Designing a minibinder against a Lin1244/Lin1753-like domain

The binder covered a largely helical surface of the Lin1244/Lin1753-like N-terminal domain-containing protein from Polaribacter sp. SA4-10, where aromatic and aliphatic side chains lay among a few charged ones. Every structure and binding outcome here was computed, not measured.

Target sequence: MNRKIKRLIKNFSGNGFLIYSFILTEIYRDKGYFLEWDNDADFDIFEALNISENLVNEVVNYSCLIGLFNQELWEEKNIITTKNIQEFWAKVAKIVKRKNQAVISDFLVKT

Starting binder, 82 residues: MSEEEERKERKEELLEKIEAVKKRITRYVDELEERRERYVERAEAGDEEGEEMVELVDEQLKVMKELLEELEELAEELKEAD

A model of the two together, with the target as the first chain:
Amino acid sequence: MNRKIKRLIKNFSGNGFLIYSFILTEIYRDKGYFLEWDNDADFDIFEALNISENLVNEVVNYSCLIGLFNQELWEEKNIITTKNIQEFWAKVAKIVKRKNQAVISDFLVKT
Amino acid sequence: MSEEEERKERKEELLEKIEAVKKRITRYVDELEERRERYVERAEAGDEEGEEMVELVDEQLKVMKELLEELEELAEELKEAD
Repeated sequence: MNRKIKRLIKNFSGNGFLIYSFILTEIYRDKGYFLEWDNDADFDIFEALNISENLVNEVVNYSCLIGLFNQELWEEKNIITTKNIQEFWAKVAKIVKRKNQAVISDFLVKT
Repeated sequence: MSEEEERKERKEELLEKIEAVKKRITRYVDELEERRERYVERAEAGDEEGEEMVELVDEQLKVMKELLEELEELAEELKEAD
């Protein structure tokens, strides 16, 4: 288990890792290479997990402080992502560019 | 309600939330494994894109399966911490 994940669990118990796991899964499964935190995202996590926006913000803030999520994008744009997620989707985009490339180009992280 | 009953309820709620997240991840893992099978067939037919996509799907499967393992460990720790 990653030291950063252990620190997250220590500070927020199981809810911290639940929130992290939910967000990471939604980014990979549906959103692409980032999640913009808005009213729809807040509603989805509350409906799925019955977890308040305040607790989600606390967990995301702490995750940024310890380096699990990109802090600058979170603070400036309410965007949740990681370098690893963006690198993964950059690889996907290279494969797809031979056929369809438009959706990802605005948010690609340099590899 | 006593403090012990409240702690038991919070523990049960957390275990239910863990199961809900595991279910979401499991559905995605199933989708990924179906995609993997199709990419393997393409790769065996000589399609280079198929090989590249198998590797990318395997990266995602590794991430998702590690989350499932950690969520199960969390659930077991909660049950043992009575």

The binder's first helix lay across target Leu18, Phe22 and Leu49, while its second ran from target Ile95 and Phe88 past Tyr28 to Phe17. Each variant was made from the best design so far, called the reference, and compared with it. Residues belong to the binder unless marked as the target's.

Our model estimated that p.Glu49Asn, p.Glu52Asp and p.Met53Phe, all in the second helix, left binding about unchanged. Position 49 traded its salt bridge with target Lys99 for a hydrogen bond, Asp52 gained salt bridges to target Arg98 and Lys99, and position 53 shifted from target Ile95 to Val103. Gains and losses may have cancelled, and the starting design remained the reference.

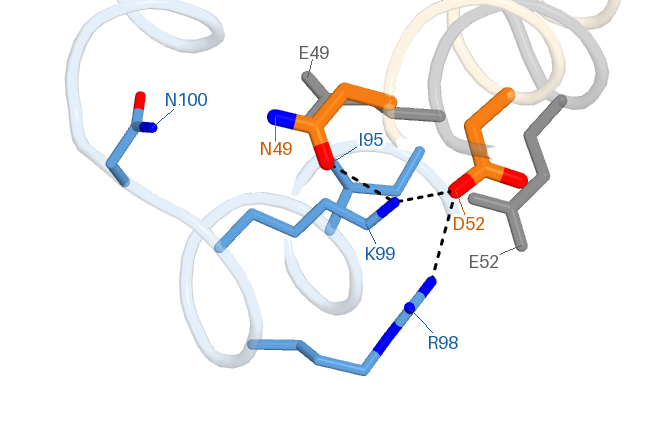
Mutations p.Glu49Asn and p.Glu52Asp, with old side chains gray, new ones orange, and target residues including Ile95, Arg98 and Lys99 blue. Each close-up shows one of several predicted models, with close polar atoms joined by dashes; only those that persist from model to model count as bonds in the text.

The binder with p.Leu14Ile and p.Leu56Ser was expected to bind far less avidly than the reference. Leu14 had touched target Gly14 and Leu18, while Leu56 had nestled among target Phe88, Lys91, Val92 and Ile95. The variant could not be placed reliably, but a small, polar serine plausibly suited that greasy patch poorly.

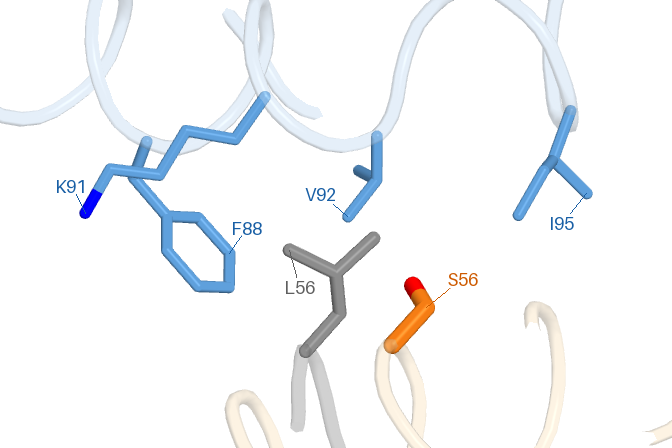
Mutation p.Leu56Ser among target Phe88, Lys91, Val92 and Ile95.

Carrying p.Lys17Tyr and p.Glu70Met, the design was predicted to be a far weaker binder. Lys17, in the first helix, had rested against target Leu18, Leu49 and Ile51, and Glu70, in the second, against target Met1 and Phe17. Without a trustworthy structure, neither mutation could be singled out.

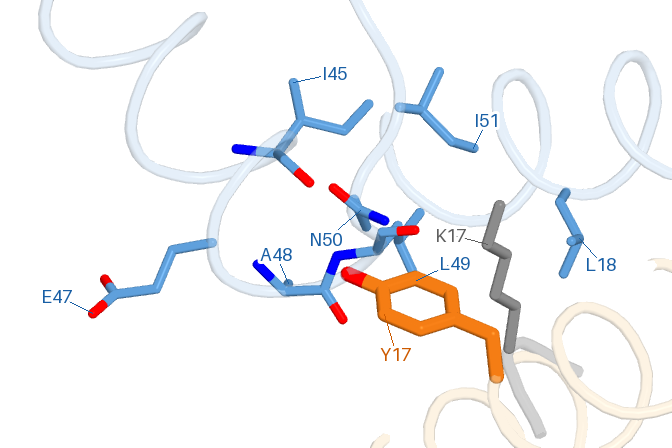
Mutation p.Lys17Tyr overlaid on the reference pose, near target Leu18, Leu49 and Ile51.

Given p.Lys17Tyr and p.Glu49His, computed binding dropped sharply, and the binder's placement was uncertain. Histidine removed the negative charge that had paired with target Lys99. Still, the tyrosine shared with the previous variant suggested that a bulky ring fitted position 17 badly.

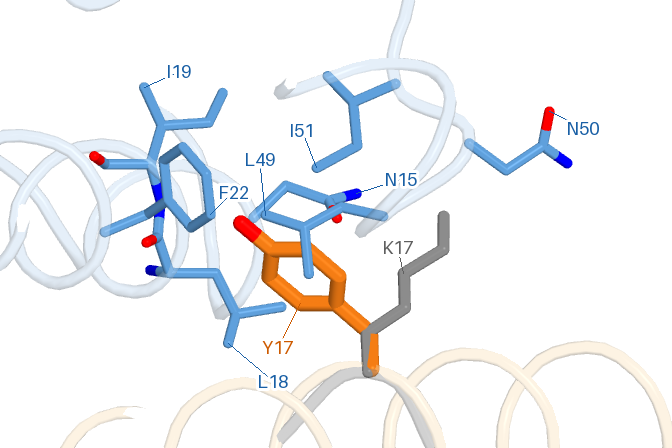
Mutation p.Lys17Tyr overlaid on the reference pose, near target Asn15, Leu18 and Leu49.

With p.Lys17Glu, p.Tyr28Ala and p.Val63Ala introduced, we saw far looser predicted binding. No dependable complex emerged. The mutations reversed the charge at 17, trimmed a valine that had only grazed the target, and removed a tyrosine that had lain against target Tyr28 and Arg29 and hydrogen-bonded to the former's backbone. Any of these could have contributed.

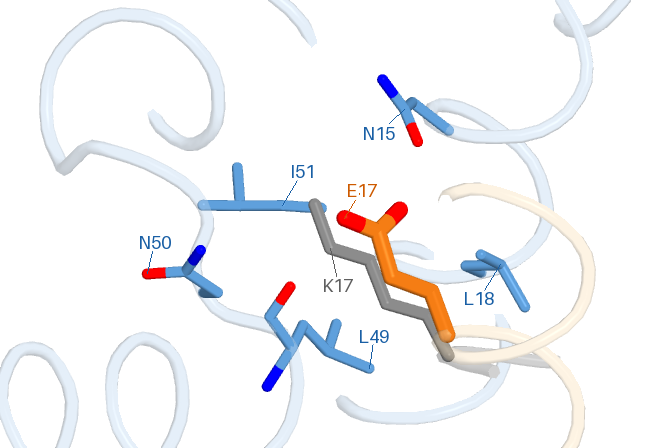
Mutation p.Lys17Glu beside target Asn15, Leu18, Leu49 and Ile51.

The p.Val21Ile, p.Arg24Gly and p.Glu59Phe variant was modelled as far less able to bind. Val21 had touched target Leu18 and Leu49, Arg24 had met target Phe22 and Glu26, and Glu59 had paired with target Lys91. The new arrangement was unresolved, though glycine may have both uncovered target Phe22 and destabilized the first helix.

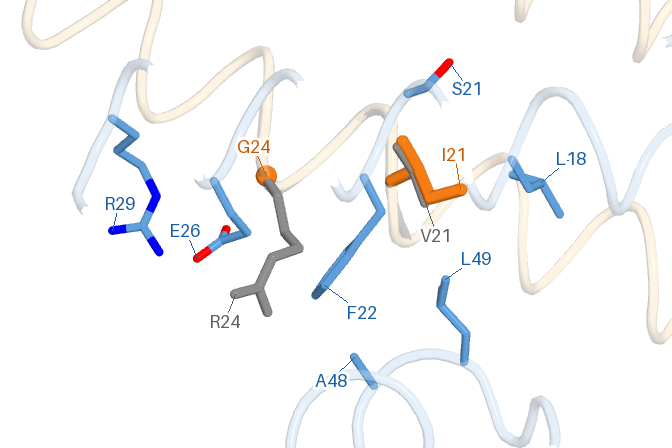
Mutations p.Val21Ile and p.Arg24Gly overlaid on the reference pose, near target Leu18, Phe22 and Glu26.

Our model estimated that p.Glu70Ser and p.Leu71Val boosted binding greatly, making this the new reference. Both smaller side chains still met target Phe17. Elsewhere, Lys17 gained a hydrogen bond to target Asn15, Glu31 paired with target Arg29, and Leu74 reached target Leu18, although Lys17 left that leucine and Ile25 and Met64 left target Thr25. Less bulk beside target Phe17 may have let the helices settle differently.

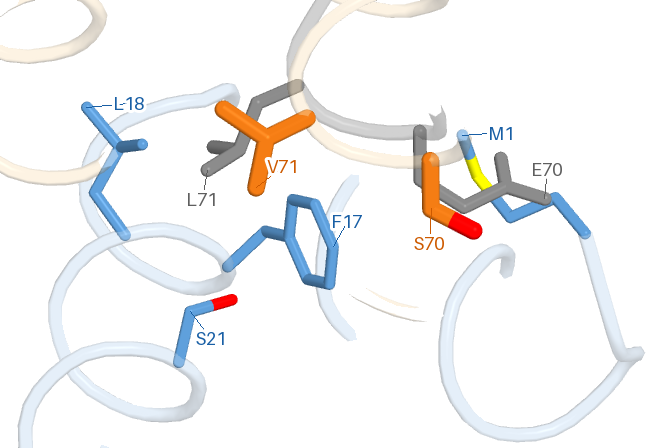
Mutations p.Glu70Ser and p.Leu71Val beside target Met1, Phe17, Leu18 and Ser21.

The binder with p.Gln60Phe and p.Glu73Val was expected to bind far less avidly. Phe60 kept glutamine's contacts with target Tyr28 and Phe88 and added target Trp89, while position 73 lost target Met1. Other contacts formed nearby, but Met53 left target Ile95 and the Glu31 salt bridge broke. The ring may have won its contact by displacing its neighbours.

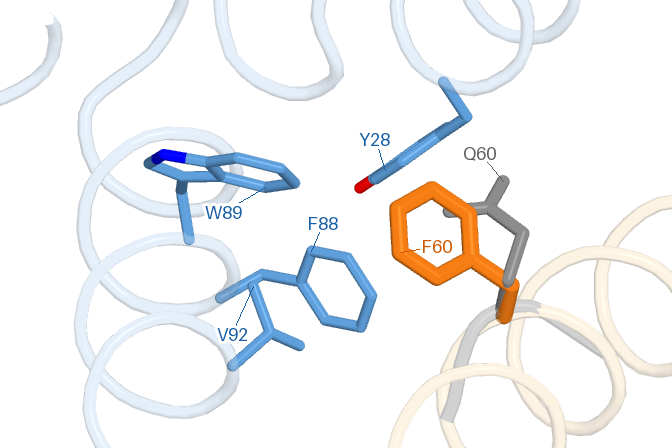
Mutation p.Gln60Phe near target Tyr28, Phe88 and Trp89, with the reference overlaid on the new pose.

Carrying p.Arg24Asp and p.Leu67Ile, the design was predicted to be a far weaker binder, with no reliable placement. Arg24 had formed a salt bridge with target Glu26, which aspartate would tend to repel. Isoleucine, branching closer to the backbone, may also have spoiled the fit of position 67 against target Phe17 and Ser21.

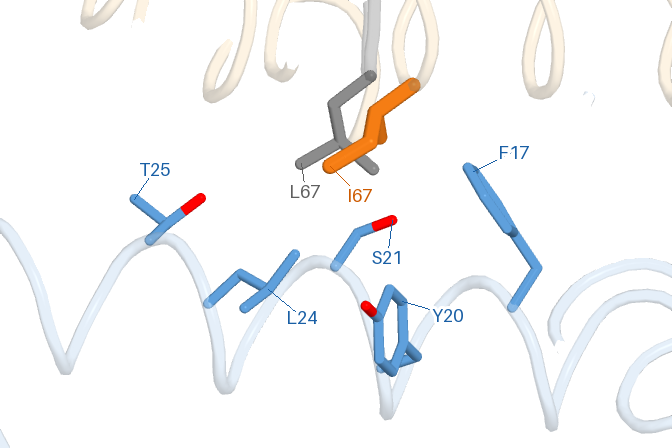
Mutation p.Leu67Ile beside target Phe17, Ser21 and Leu24.

Given p.Glu49Lys, p.Gln60Glu and p.Val63Met, computed binding rose, and all three were carried forward. Lys49 still touched target Ile95, and Glu60 still met target Tyr28 and Phe88. Met63 lay against target Tyr28, which valine had scarcely reached, while Arg27 and Glu31 lost their charge interactions with target Arg29. Methionine's length offered a plausible explanation, though its effect was not isolated.

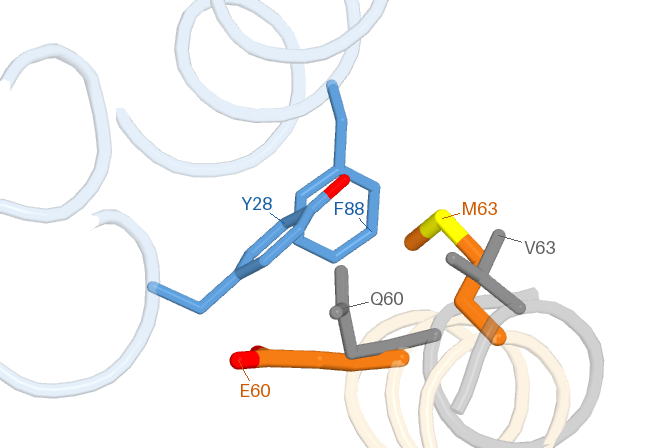
Mutations p.Gln60Glu and p.Val63Met beside target Tyr28 and Phe88.

With p.Tyr28Phe and p.Glu59Leu introduced, we saw far looser predicted binding. Phe28 kept the contacts with target Thr25, Tyr28 and Arg29 but, lacking a hydroxyl, lost the hydrogen bond to the target backbone. Leu59 gave up the salt bridge to target Lys91, and Met53, Leu56 and Glu60 also shed contacts. Either polar link may have helped hold the binder in register.

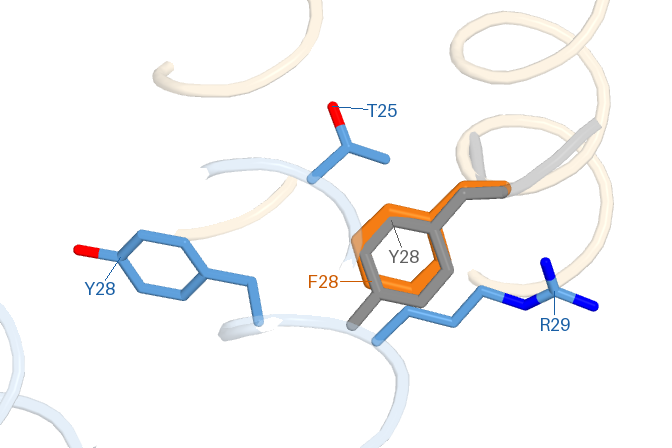
Mutation p.Tyr28Phe beside target Thr25, Tyr28 and Arg29.

The p.Lys17Arg and p.Arg24Val variant was modelled as better able to bind and became the reference. Arg17 kept the hydrogen bond to target Asn15, added others to the backbone of target Leu49 and Asn50, and touched target Ile51. Its broad guanidinium group probably suited the backbone exposed where that helix gave way to a loop. Val24 retained contact with target Phe22 without the salt bridge to target Glu26.

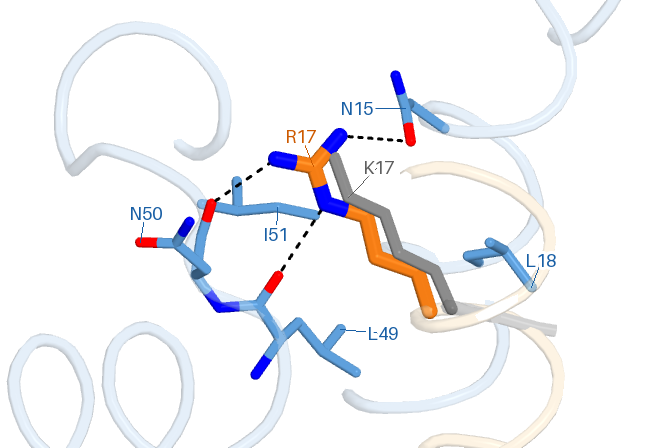
Mutation p.Lys17Arg beside target Asn15, Leu49, Asn50 and Ile51.

Our model estimated that p.Glu52Asn, p.Met63Ser and p.Met64Leu diminished binding greatly. Position 52 stayed against target Ile95, but Ser63 and Leu64 only brushed target Tyr28, where both methionines had rested, and Leu67 lost target Leu24. Covering that tyrosine seemed to require long side chains.

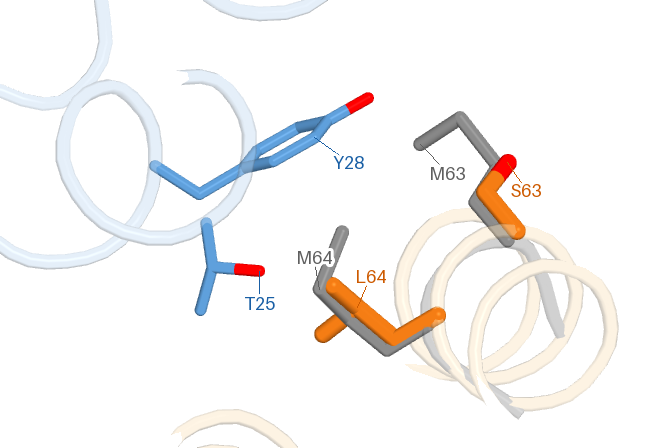
Mutations p.Met63Ser and p.Met64Leu beside target Thr25 and Tyr28.

The binder with p.Arg17Trp and p.Leu56Thr was expected to bind far less avidly, and its position on the target was unclear. Tryptophan could hardly have reproduced arginine's hydrogen bonds, and threonine offered less hydrophobic surface to target Phe88 and Val92. Both echoed earlier losses involving a ring at 17 or a small polar residue at 56.

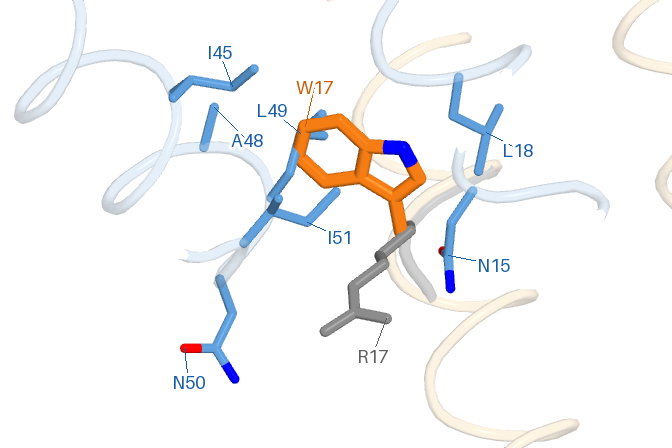
Mutation p.Arg17Trp overlaid on the reference pose, near target Asn15, Leu49 and Asn50.

Carrying p.Tyr28Arg and p.Glu31Val, the design was predicted to bind much like the reference, which stayed in place. Arg28 reproduced tyrosine's contacts, including the hydrogen bond to the backbone of target Tyr28, while position 31 lost only a glancing contact with target Arg29. A long hydrogen-bond donor at 28 therefore seemed to matter more than a ring.

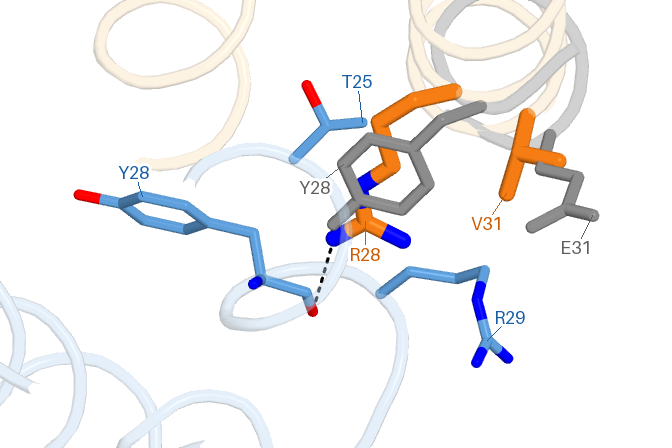
Mutations p.Tyr28Arg and p.Glu31Val beside target Thr25, Tyr28 and Arg29.

Given p.Ala20Thr and p.Val24Thr, computed binding dropped. Thr20 met target Leu49 more fully than alanine had, and Thr24 kept target Phe22 while adding target Thr25, so the contacts did not explain the loss. Burying hydroxyls against hydrophobic side chains may have carried a cost.

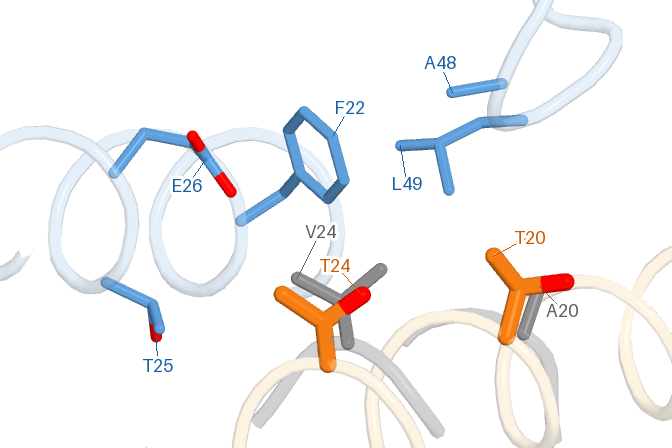
Mutations p.Ala20Thr and p.Val24Thr beside target Phe22, Thr25 and Leu49.

With p.Leu14Glu and p.Ile18Thr introduced, we saw roughly steady predicted binding, and neither was kept. Glu14 preserved the contacts with target Gly14 and Asn15 and added a hydrogen bond to that glycine's backbone, while Thr18 still touched target Leu18. This end of the interface appeared to tolerate polar residues.

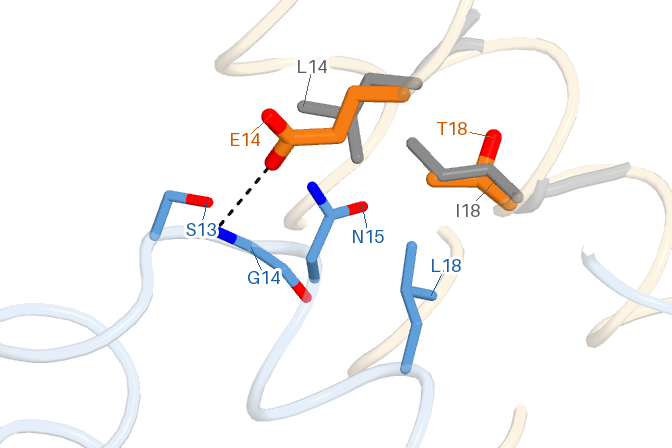
Mutations p.Leu14Glu and p.Ile18Thr beside target Gly14, Asn15 and Leu18.

The p.Ala20Pro, p.Val24Leu and p.Glu60Ala variant was modelled as far less able to bind. Pro20 pressed against target Ala48 and Leu49, and Leu24 reached beyond target Phe22, but Ala60 lost target Tyr28. The hydrogen bond from binder Tyr28, the Glu59 salt bridge and Leu67's contact with target Leu24 also disappeared. Proline, lacking a backbone amide hydrogen, may have distorted the first helix.

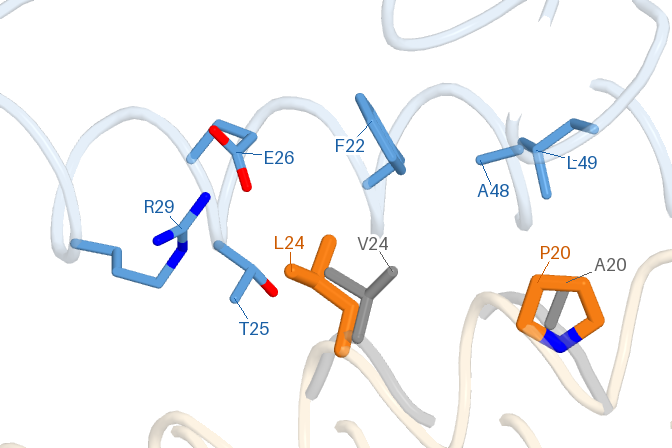
Mutations p.Ala20Pro and p.Val24Leu beside target Phe22, Ala48 and Leu49.

The best design overall carried p.Lys17Arg, p.Arg24Val, p.Glu49Lys, p.Gln60Glu, p.Val63Met, p.Glu70Ser and p.Leu71Val. It was predicted to bind far better than the starting binder, through a confidently modelled interface.

Final sequence: MSEEEERKERKEELLERIEAVKKVITRYVDELEERRERYVERAEAGDEKGEEMVELVDEELKMMKELLESVEELAEELKEAD

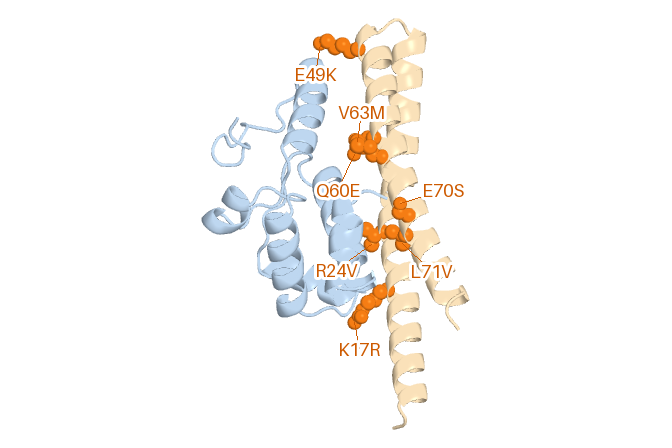
The final complex, with the target pale blue, the binder pale orange and mutated side chains as orange spheres.

Because mutations always came in groups, the preferences of single positions remained inferences. On the first helix, the predictions favored arginine at 17 to bond with target Asn15, Leu49 and Asn50, compact hydrophobic residues at 21 and 24 over target Leu18 and Phe22, and tyrosine or arginine at 28 to reach the backbone of target Tyr28.

On the second helix, they favored leucine at 56 in the patch around target Phe88, glutamate at 59 opposite target Lys91, and glutamate at 60 with methionines at 63 and 64 around target Tyr28. Beside target Phe17, they favored leucine at 67 and small residues at 70 and 71. Positions 14, 18, 49 and 52 were more forgiving. The predictions argued against rings at 17 or 60, small polar residues at 56, shorter side chains around target Tyr28, an acid at 24, and glycine or proline within the first helix.